# Shaping a nanobody against a lactose-specific IIa component

The target is the lactose-specific IIa component of a phosphotransferase system (PTS) from Peptoniphilaceae, or possibly one domain of it. The binder is a nanobody of 113 residues. Every structure here is computed, and every effect on binding is a judgment from how a model rates the predicted interface, with nothing measured.

Target sequence: MDEIEKEYELAFNIIVLAGESRSLSNESMDATENFDFESSENLIKKAQEQFYECHKLHAELLTNEANGDKYDVNIIMVHAQDHLTLATMAIDNAKRLLKLYKKLKKMEGGK

Starting nanobody: QVQLQESGGGLVQAGGSLRLSCAASGNISEYDSMGWYRQAPGKEREFVAAIYPGGITYYADSVKGRFTISRDNAKNTVYLQMNSLKPEDTAVYYCASLVRGYWGQGTQVTVSS

Predicted complex (target, then binder):
């Protein structure tokens, strides 16, 4: 059982799952810019569901470290955590953009 | 350097409620992911709840529907509202910065029958 090999697999899985969530968030923002708010909301929901899988890996890492397992800090694990953070920021940005465009639509409708 | 300080623990009867607070000091980003873990006597520390940027929250199955995690970014404070408490919720509760790996010292919650 090679702890370094396990860390690399965890890091790559986080990168993939975070990337999939981030792609859905980007699609949501595209839908928002076309005023397709129903699609945007559905894509945000899917991005959050996809991020849940990434969260499970992240929470497991922290749980194992808290219980005495030691994981080396290395470049690939730092890179994976950057992807995780970017995915959460993308979801937040998608939600903010949707809120802004709903305001813009209401302002246009008031003309 | 971030320091985390939990508060709000105590003794409560089954069915009761408690609200835990986790104040963060130092340079903490509003985008940091925060969470609560707990450790019951004789058991390993386990995940309870997490909050991510954008208001994304996750819960352990054992607390879903009873516990609510929330955040006030202006105060750099994370909360855990614990309702319908059970004796099996008795534990030391720890606040954590999930990405940065910082832990608080813990606050004791004891739920009596």
């Amino acid at each position: 059982m090679d702890e370094i090999e396990k860390e690399y697999e965890l890091a790559f899985n986080i990168i993939v799952l975070a990337g999939e969530s981030r792609s859905l968030s980007n699609e949501s923002m595209d839908a928002t810019e076309n005023f397709d708010f129903e699609s945007s909301e559905n894509l945000i929901k899917k991005a959050q569901e996809q991020f849940y899988e990434c969260h499970k890996l992240h929470a497991e890492l922290l749980t194992n470290e808290a219980n005495g397992d030691k994981y080396d800090v290395n470049i690939i694990m730092v890179h994976a955590q950057d992807h995780l953070t970017l995915a959460t920021m993308a979801i937040d940005n998608a939600k903010r953009l949707l809120k802004l465009y709903k305001k813009l639509k209401k302002m246009e409708g008031g003309k | 350097q971030v320091q985390l300080q939990e508060s709000g623990g105590g003794l409560v009867q089954a069915g009761g409620s408690l609200r835990l607070s986790c104040a963060a000091s130092g340079n903490i980003s509003e985008y940091d992911s925060m969470g609560w873990y707990r450790q019951a006597p004789g058991k390993e520390r386990e995940f309870v709840a997490a909050i991510y940027p954008g208001g994304i929250t996750y819960y352990a199955d054992s607390v879903k529907g009873r516990f609510t995690i929330s955040r006030d970014n202006a105060k750099n404070t994370v909360y855990l509202q614990m309702n319908s408490l059970k004796p099996e919720d008795t534990a030391v509760y720890y606040c954590a910065s999930l990405v940065r790996g910082y832990w608080g010292q813990g606050t004791q919650v004891t739920v009596s029958s």

Residues are numbered sequentially along each chain, without an antibody numbering scheme.

The starting design lies across a mostly helical face of the target. In its CDR2 loop, Y52 rests against target F51, H55 and T88 and hydrogen bonds to target H55 and H58. Binder Y58 sits nearby on target F51, H55 and the target's own Y52. From CDR3, L98 touches target L62 and makes a backbone hydrogen bond to target H58. The framework takes part too, with binder Y37, E44, R45, F47 and W103 lining the target from H55 to N67.

Round 1. Swapping Y58F in CDR2 and V99Q in CDR3 leaves the nanobody behind the starting design in the prediction. Phenylalanine lacks the hydroxyl of binder Y58, which hydrogen bonds to the backbone of target Q48 and Y52. Glutamine puts a longer, polar side chain where V99 only grazes target H58, Q81, L84 and T85. The variant cannot be placed reliably on the target, and the effects of the two swaps cannot be separated.

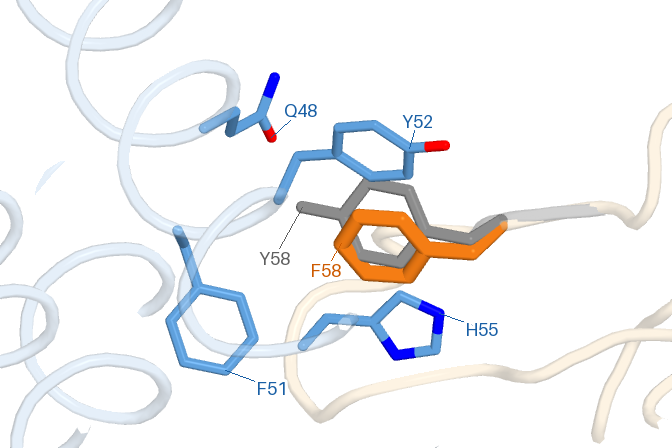
Y58F overlaid on the earlier design's pose beside target Q48, F51, Y52 and H55, with the old side chain gray, the new one orange and target residues blue. The close-ups each come from a single predicted structure, whose polar contacts are dashed; the text counts only contacts that most of the models share.

Round 2. Y52R, alone in CDR2, comes out far behind the start. The tyrosine offers a flat ring to target F51, H55 and T88 while hydrogen bonding to target H55 and H58. A flexible, positively charged arginine is probably a poor substitute for that combination, though there is no dependable pose to show what it does instead.

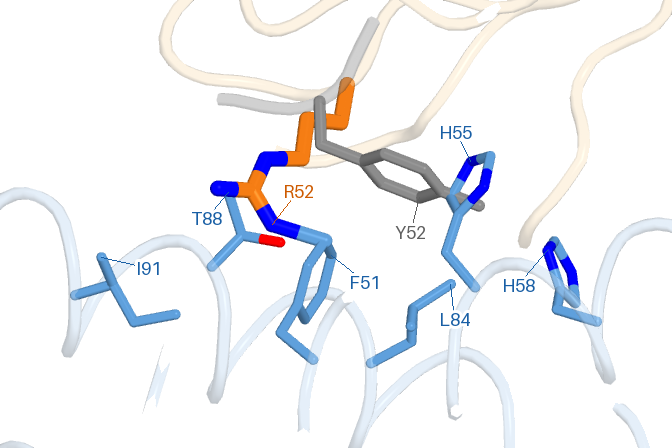
Binder Y52R among target F51, H55, H58, L84, T88 and I91.

Round 3. With Y52F and I56L, both in CDR2, the prediction falls far behind the start. Phenylalanine keeps the ring at binder position 52 but has no hydroxyl to offer the target histidines. Leucine moves the branch point of a side chain that rests on target Q48 and I91. Losing the hydroxyl is a plausible cause, but the pose is uncertain and I56L may contribute.

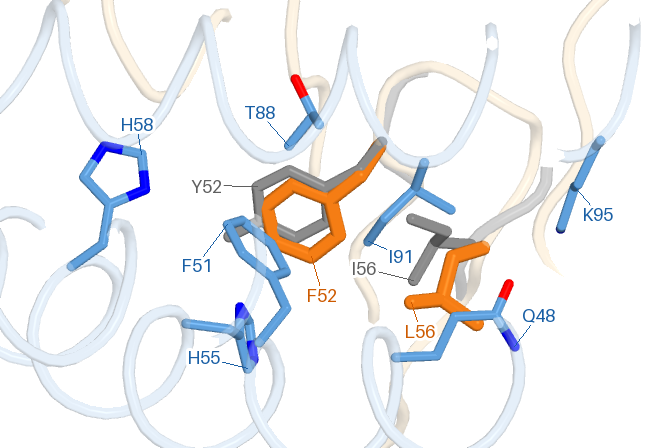
Y52F and I56L overlaid on the earlier pose, near target Q48, F51, H55, H58, T88 and I91.

Round 4. The CDR2 swap G54L trails the starting design. The glycine makes a backbone hydrogen bond to target K95, and leucine adds a branched, oily side chain where there was none. It may disturb the loop or fit the nearby surface poorly, but the model settles on no clear arrangement that would tell us.

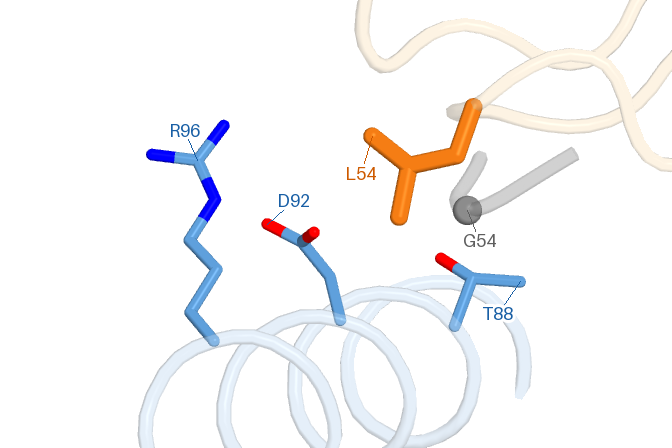
G54L beside target T88, D92 and R96.

Round 5. Pairing G54T in CDR2 with L98I in CDR3 puts the design far behind the start. Both original residues make backbone hydrogen bonds, G54 to target K95 and L98 to target H58, and the leucine also leans on target L62. Both replacements branch right next to the backbone, which could restrict the shapes the loops adopt. Without a trustworthy pose, that remains a guess.

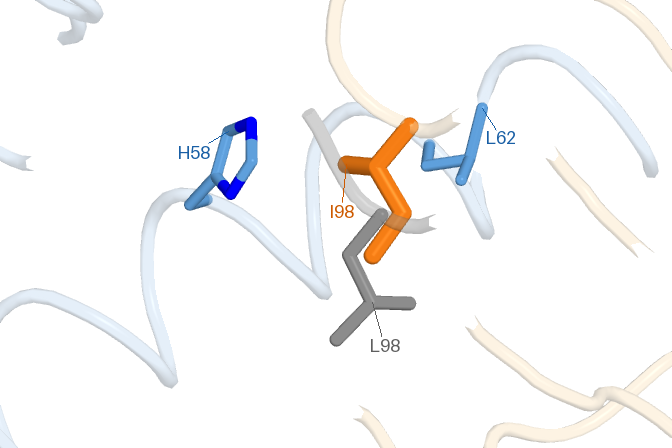
L98I with target H58 and L62.

Round 6. I56S and Y58N together land far behind the start in the prediction. These CDR2 positions supply hydrophobic surface, I56 against target Q48 and I91, and Y58 against target F51, Y52 and H55. Serine and asparagine are smaller and polar, so they probably cover this patch poorly. The variant's position on the target is unresolved.

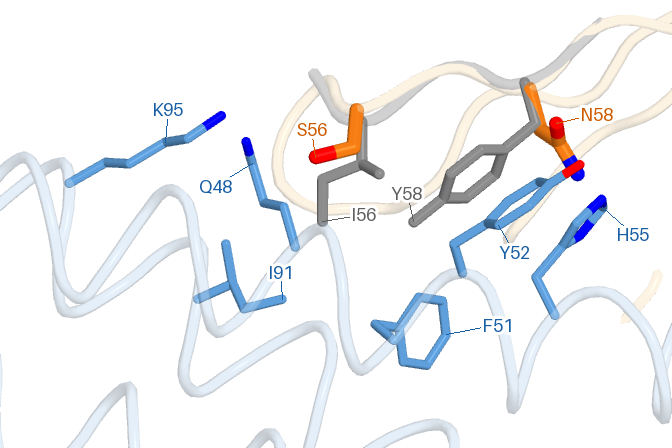
Y58N and I56S overlaid on the earlier pose, with target Q48, F51, Y52, H55, I91 and K95.

Round 7. Y52H in CDR2 and G101A in CDR3 come out far behind the start, which is still the best design so far. Histidine is aromatic and can hydrogen bond, but it is shorter than tyrosine and may not reach target H55 and H58 in the same way. Alanine adds a methyl group where binder G101 just brushes target L62. No reliable pose emerges, so suspicion falls on position 52 mainly because it has more contacts to lose.

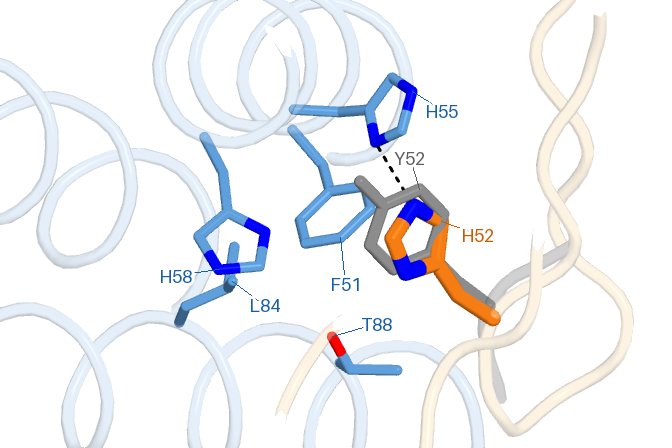
Binder Y52H among target F51, H55, H58, L84 and T88.

Round 8. G54Y in CDR2 and G101F in CDR3 come out ahead of the start in the prediction. Binder position 54 gives up its backbone hydrogen bond to target K95 and lays a tyrosine against target T88, M89 and D92. At position 101, a glancing contact with target L62 becomes packing against target L62 and Y71. Elsewhere, binder W103 gains a hydrogen bond to target E65, binder I56 reaches target F51, binder Y31 shifts from target M89 to T85, and binder Y52 leaves target T88. The rings plausibly cover surface that the glycines leave bare, though neither can be credited alone. Both swaps carry forward.

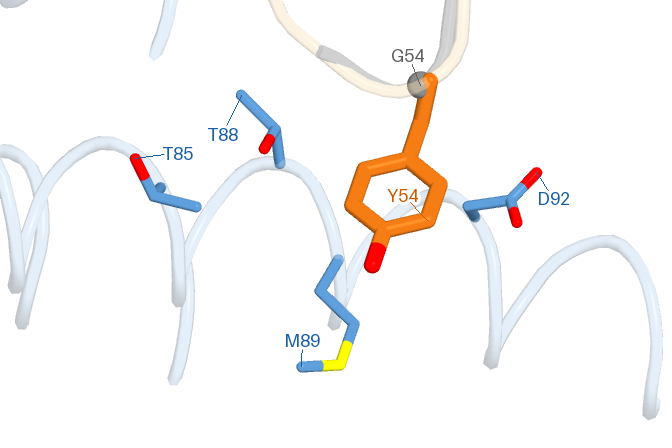
G54Y with the earlier binder overlaid on the variant's pose, beside target T85, T88, M89 and D92.

Round 9. Adding Y58F in CDR2 and S97D in CDR3 moves the prediction ahead of the round 8 design. Binder F58 keeps the ring contacts with target F51, Y52 and H55 and drops a hydrogen bond to the backbone of target Y52, so the hydroxyl appears dispensable here. Binder D97, like the serine before it, hardly meets target L62. Binder Y31 and P53 lose their packing on target T85 and T88, respectively. These contacts do not explain the gain. Y58F also appears in round 1, so its partner swap or the surrounding design seems to matter. Both swaps are kept.

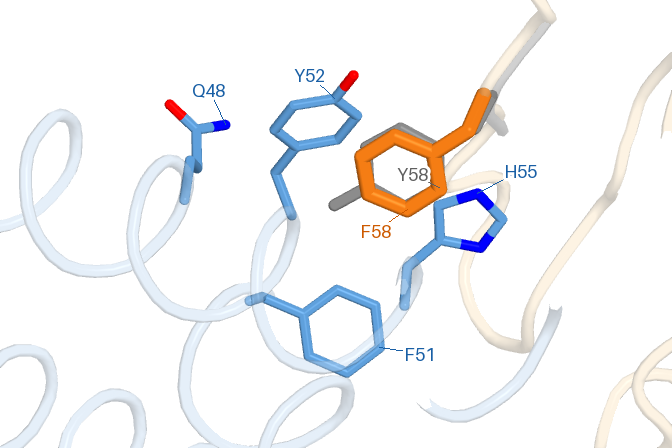
Y58F against target Q48, F51, Y52 and H55.

Round 10. V99S, alone in CDR3, comes out ahead of the round 9 design. The valine by now rests against target Q81, and with serine that contact becomes a backbone hydrogen bond to the same residue. A smaller, unbranched side chain may let the loop settle closer to this polar partner. Binder I56 also picks up target I91, and binder F101 reaches target L61. This becomes the best design so far.

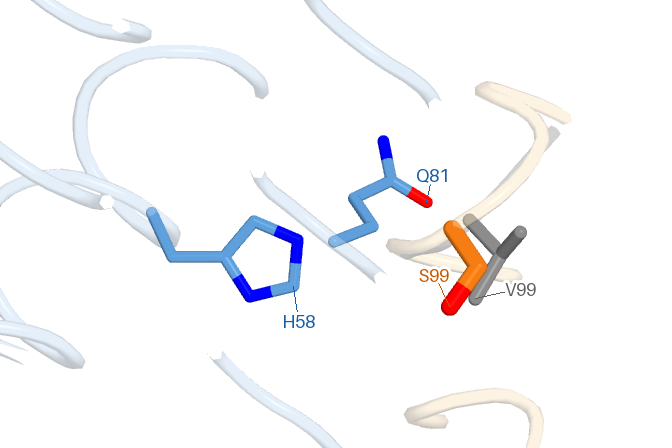
V99S near target H58 and Q81.

Round 11. Y52R, now made on the round 10 design, falls behind it. The arginine keeps the tyrosine's packing on target F51, H58 and L84 and its hydrogen bonds to target H55 and H58, and it adds one to the backbone of H55. However, it no longer packs against that histidine, while binder I56 loses target F51 and binder L98 loses its packing on target H58. An extra hydrogen bond apparently does not make up for the fit of the ring, and the tyrosine stays.

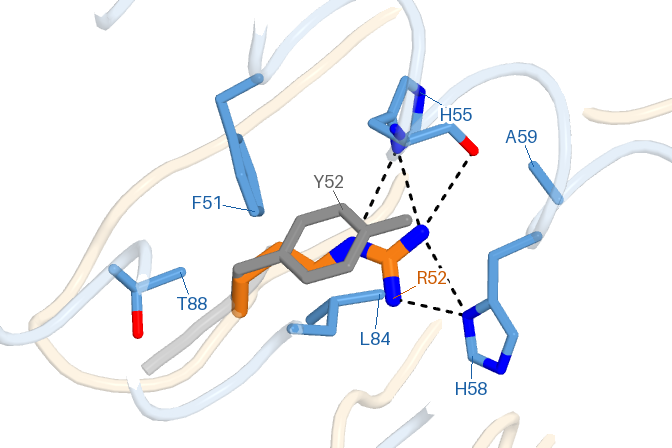
Binder Y52R with target F51, H55, H58, A59, L84 and T88.

Round 12. The neighboring CDR2 swaps P53L and Y54T finish behind the best design so far. Leucine reaches target M89, whereas the proline only skims target T85 and T88. Threonine keeps contact with target T88 and D92 and hydrogen bonds to T88, but gives up the tyrosine's contact with M89. Binder I56 also loses target I91. The cost could come from removing the broad ring, from loosening a loop that proline stiffens, or from both.

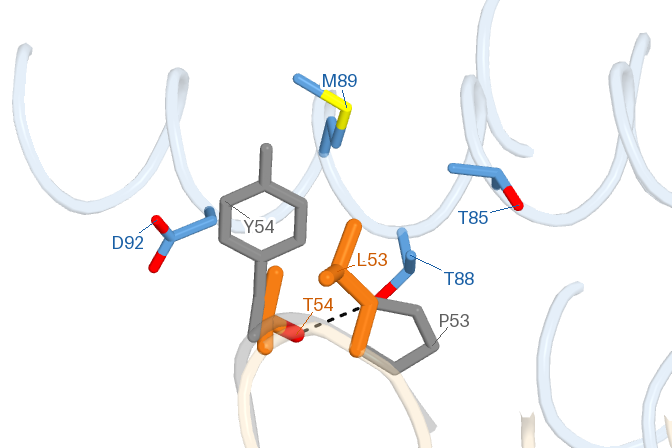
Y54T and P53L beside target T85, T88, M89 and D92.

Round 13. With F58Q in CDR2 and L98S in CDR3, the prediction drops far behind the best design so far. Binder F58 covers target F51, Y52 and H55, while binder L98 lies against target H58 and L62. Polar replacements probably weaken both areas of packing at once, although the model gives no firm placement to inspect.

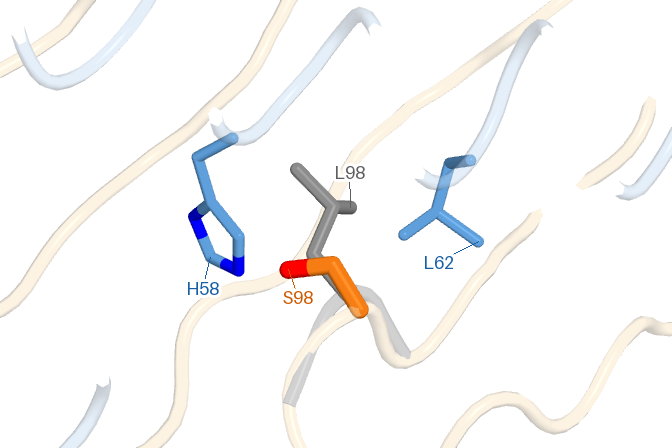
L98S overlaid on the earlier pose, next to target H58 and L62.

Round 14. In CDR1, S33V comes out behind the best design so far. The serine sits at the fringe of target H58 and L84, and the larger valine presses directly on H58. In turn, binder Y52 and L98 both lose their packing on that histidine. Binder Y52 gains target T88, and binder F101 loses target L61. The added bulk seems to displace neighbors that make better use of the space.

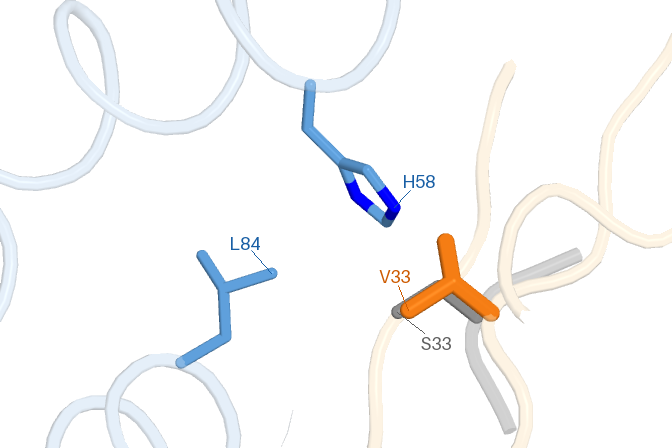
S33V beside target H58 and L84.

Round 15. L98V in CDR3 leaves the nanobody far behind the best design so far in the prediction. Valine still touches target H58 and L62, but the backbone hydrogen bond to H58 is gone. A shorter side chain that branches next to the main chain may pull the backbone out of position. That reading also fits L98I in round 5, although only here is the position changed alone.

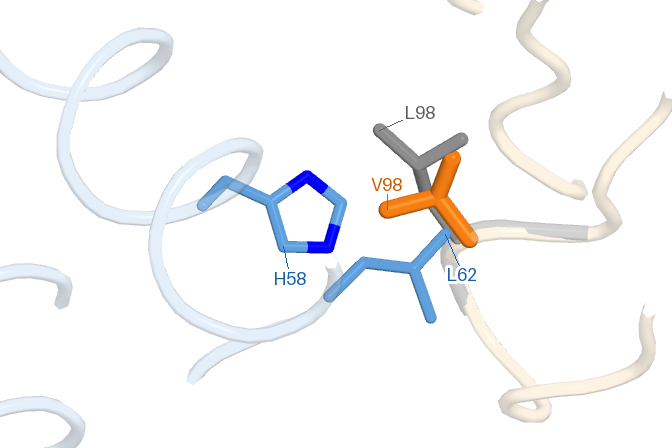
L98V with target H58 and L62.

Round 16. The CDR2 swap Y52W ends up far behind the best design so far. The tyrosine fits among target F51, H55, H58 and L84 and hydrogen bonds to both histidines. Tryptophan is bulkier and carries its hydrogen bond donor in a different place, so it may not suit this space. Its own contacts cannot be modelled with confidence.

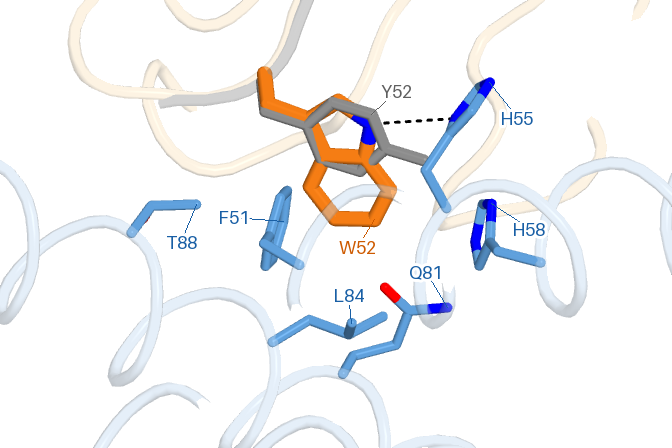
Binder Y52W among target F51, H55, H58, Q81, L84 and T88.

Round 17. F58V in CDR2 comes out behind the best design so far. Valine holds on to target Y52 and H55 but no longer reaches target F51. Binder P53 gains a backbone hydrogen bond to target T88, while binder R45 loses its own to target N67. Being hydrophobic seems insufficient at position 58, where a ring can span the whole aromatic patch.

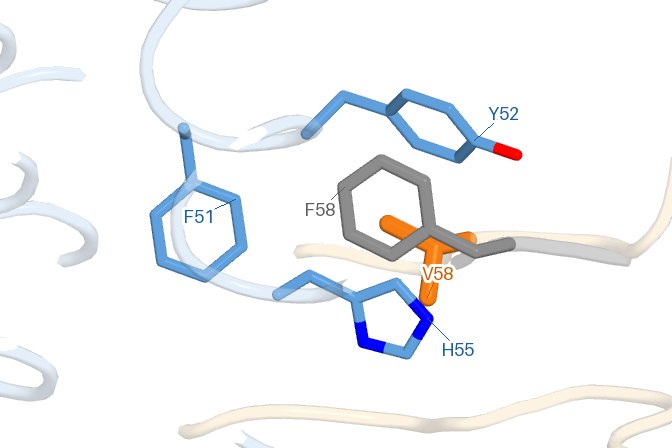
F58V against target F51, Y52 and H55.

The best design overall is the one from round 10, carrying G54Y, Y58F, S97D, V99S and G101F. It comes out far ahead of the start in the prediction, and its interface is modelled with confidence.

Final nanobody: QVQLQESGGGLVQAGGSLRLSCAASGNISEYDSMGWYRQAPGKEREFVAAIYPYGITFYADSVKGRFTISRDNAKNTVYLQMNSLKPEDTAVYYCADLSRFYWGQGTQVTVSS

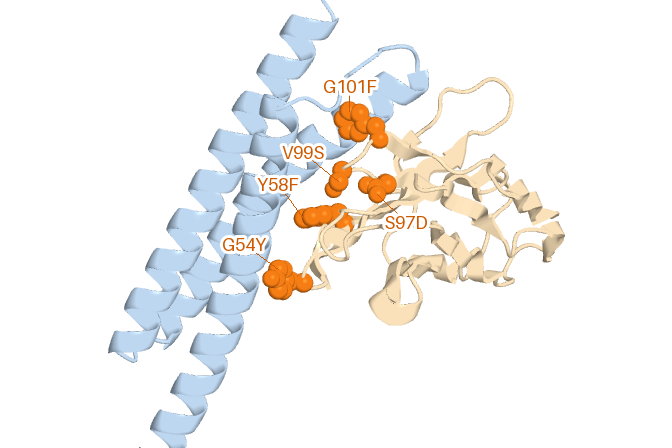
The whole final complex, with the target pale blue, the binder pale orange and the side chains that differ from the start as orange spheres.

What this target wants, as far as the predictions go, is ring-rich packing around a few well-placed hydrogen bonds. In CDR2, they favor tyrosine at binder position 52, where it both packs against and hydrogen bonds to target H55 and H58. They also favor an aromatic ring at position 58 across target F51, Y52 and H55, with phenylalanine sufficient in the final design. In CDR3, they favor leucine at 98, with its backbone hydrogen bond to target H58, and a small serine at 99 beside target Q81.

Tyrosine at binder position 54 and phenylalanine at 101 are favored as a pair, the first covering target T88, M89 and D92 and the second target L61, L62, E65, Y71 and V73. Binder I56 adds hydrophobic contact, while the role of D97 is unexplained. Framework residues Y37, E44, R45, F47 and W103 complete the modelled interface, though no round varies them.

The predictions disfavor replacing binder Y52, even with another ring, putting a short or beta-branched residue at 98, and trading the ring at 58 for a smaller or polar side chain. They also disfavor extra bulk at 33, where a new contact with target H58 comes at the expense of existing ones.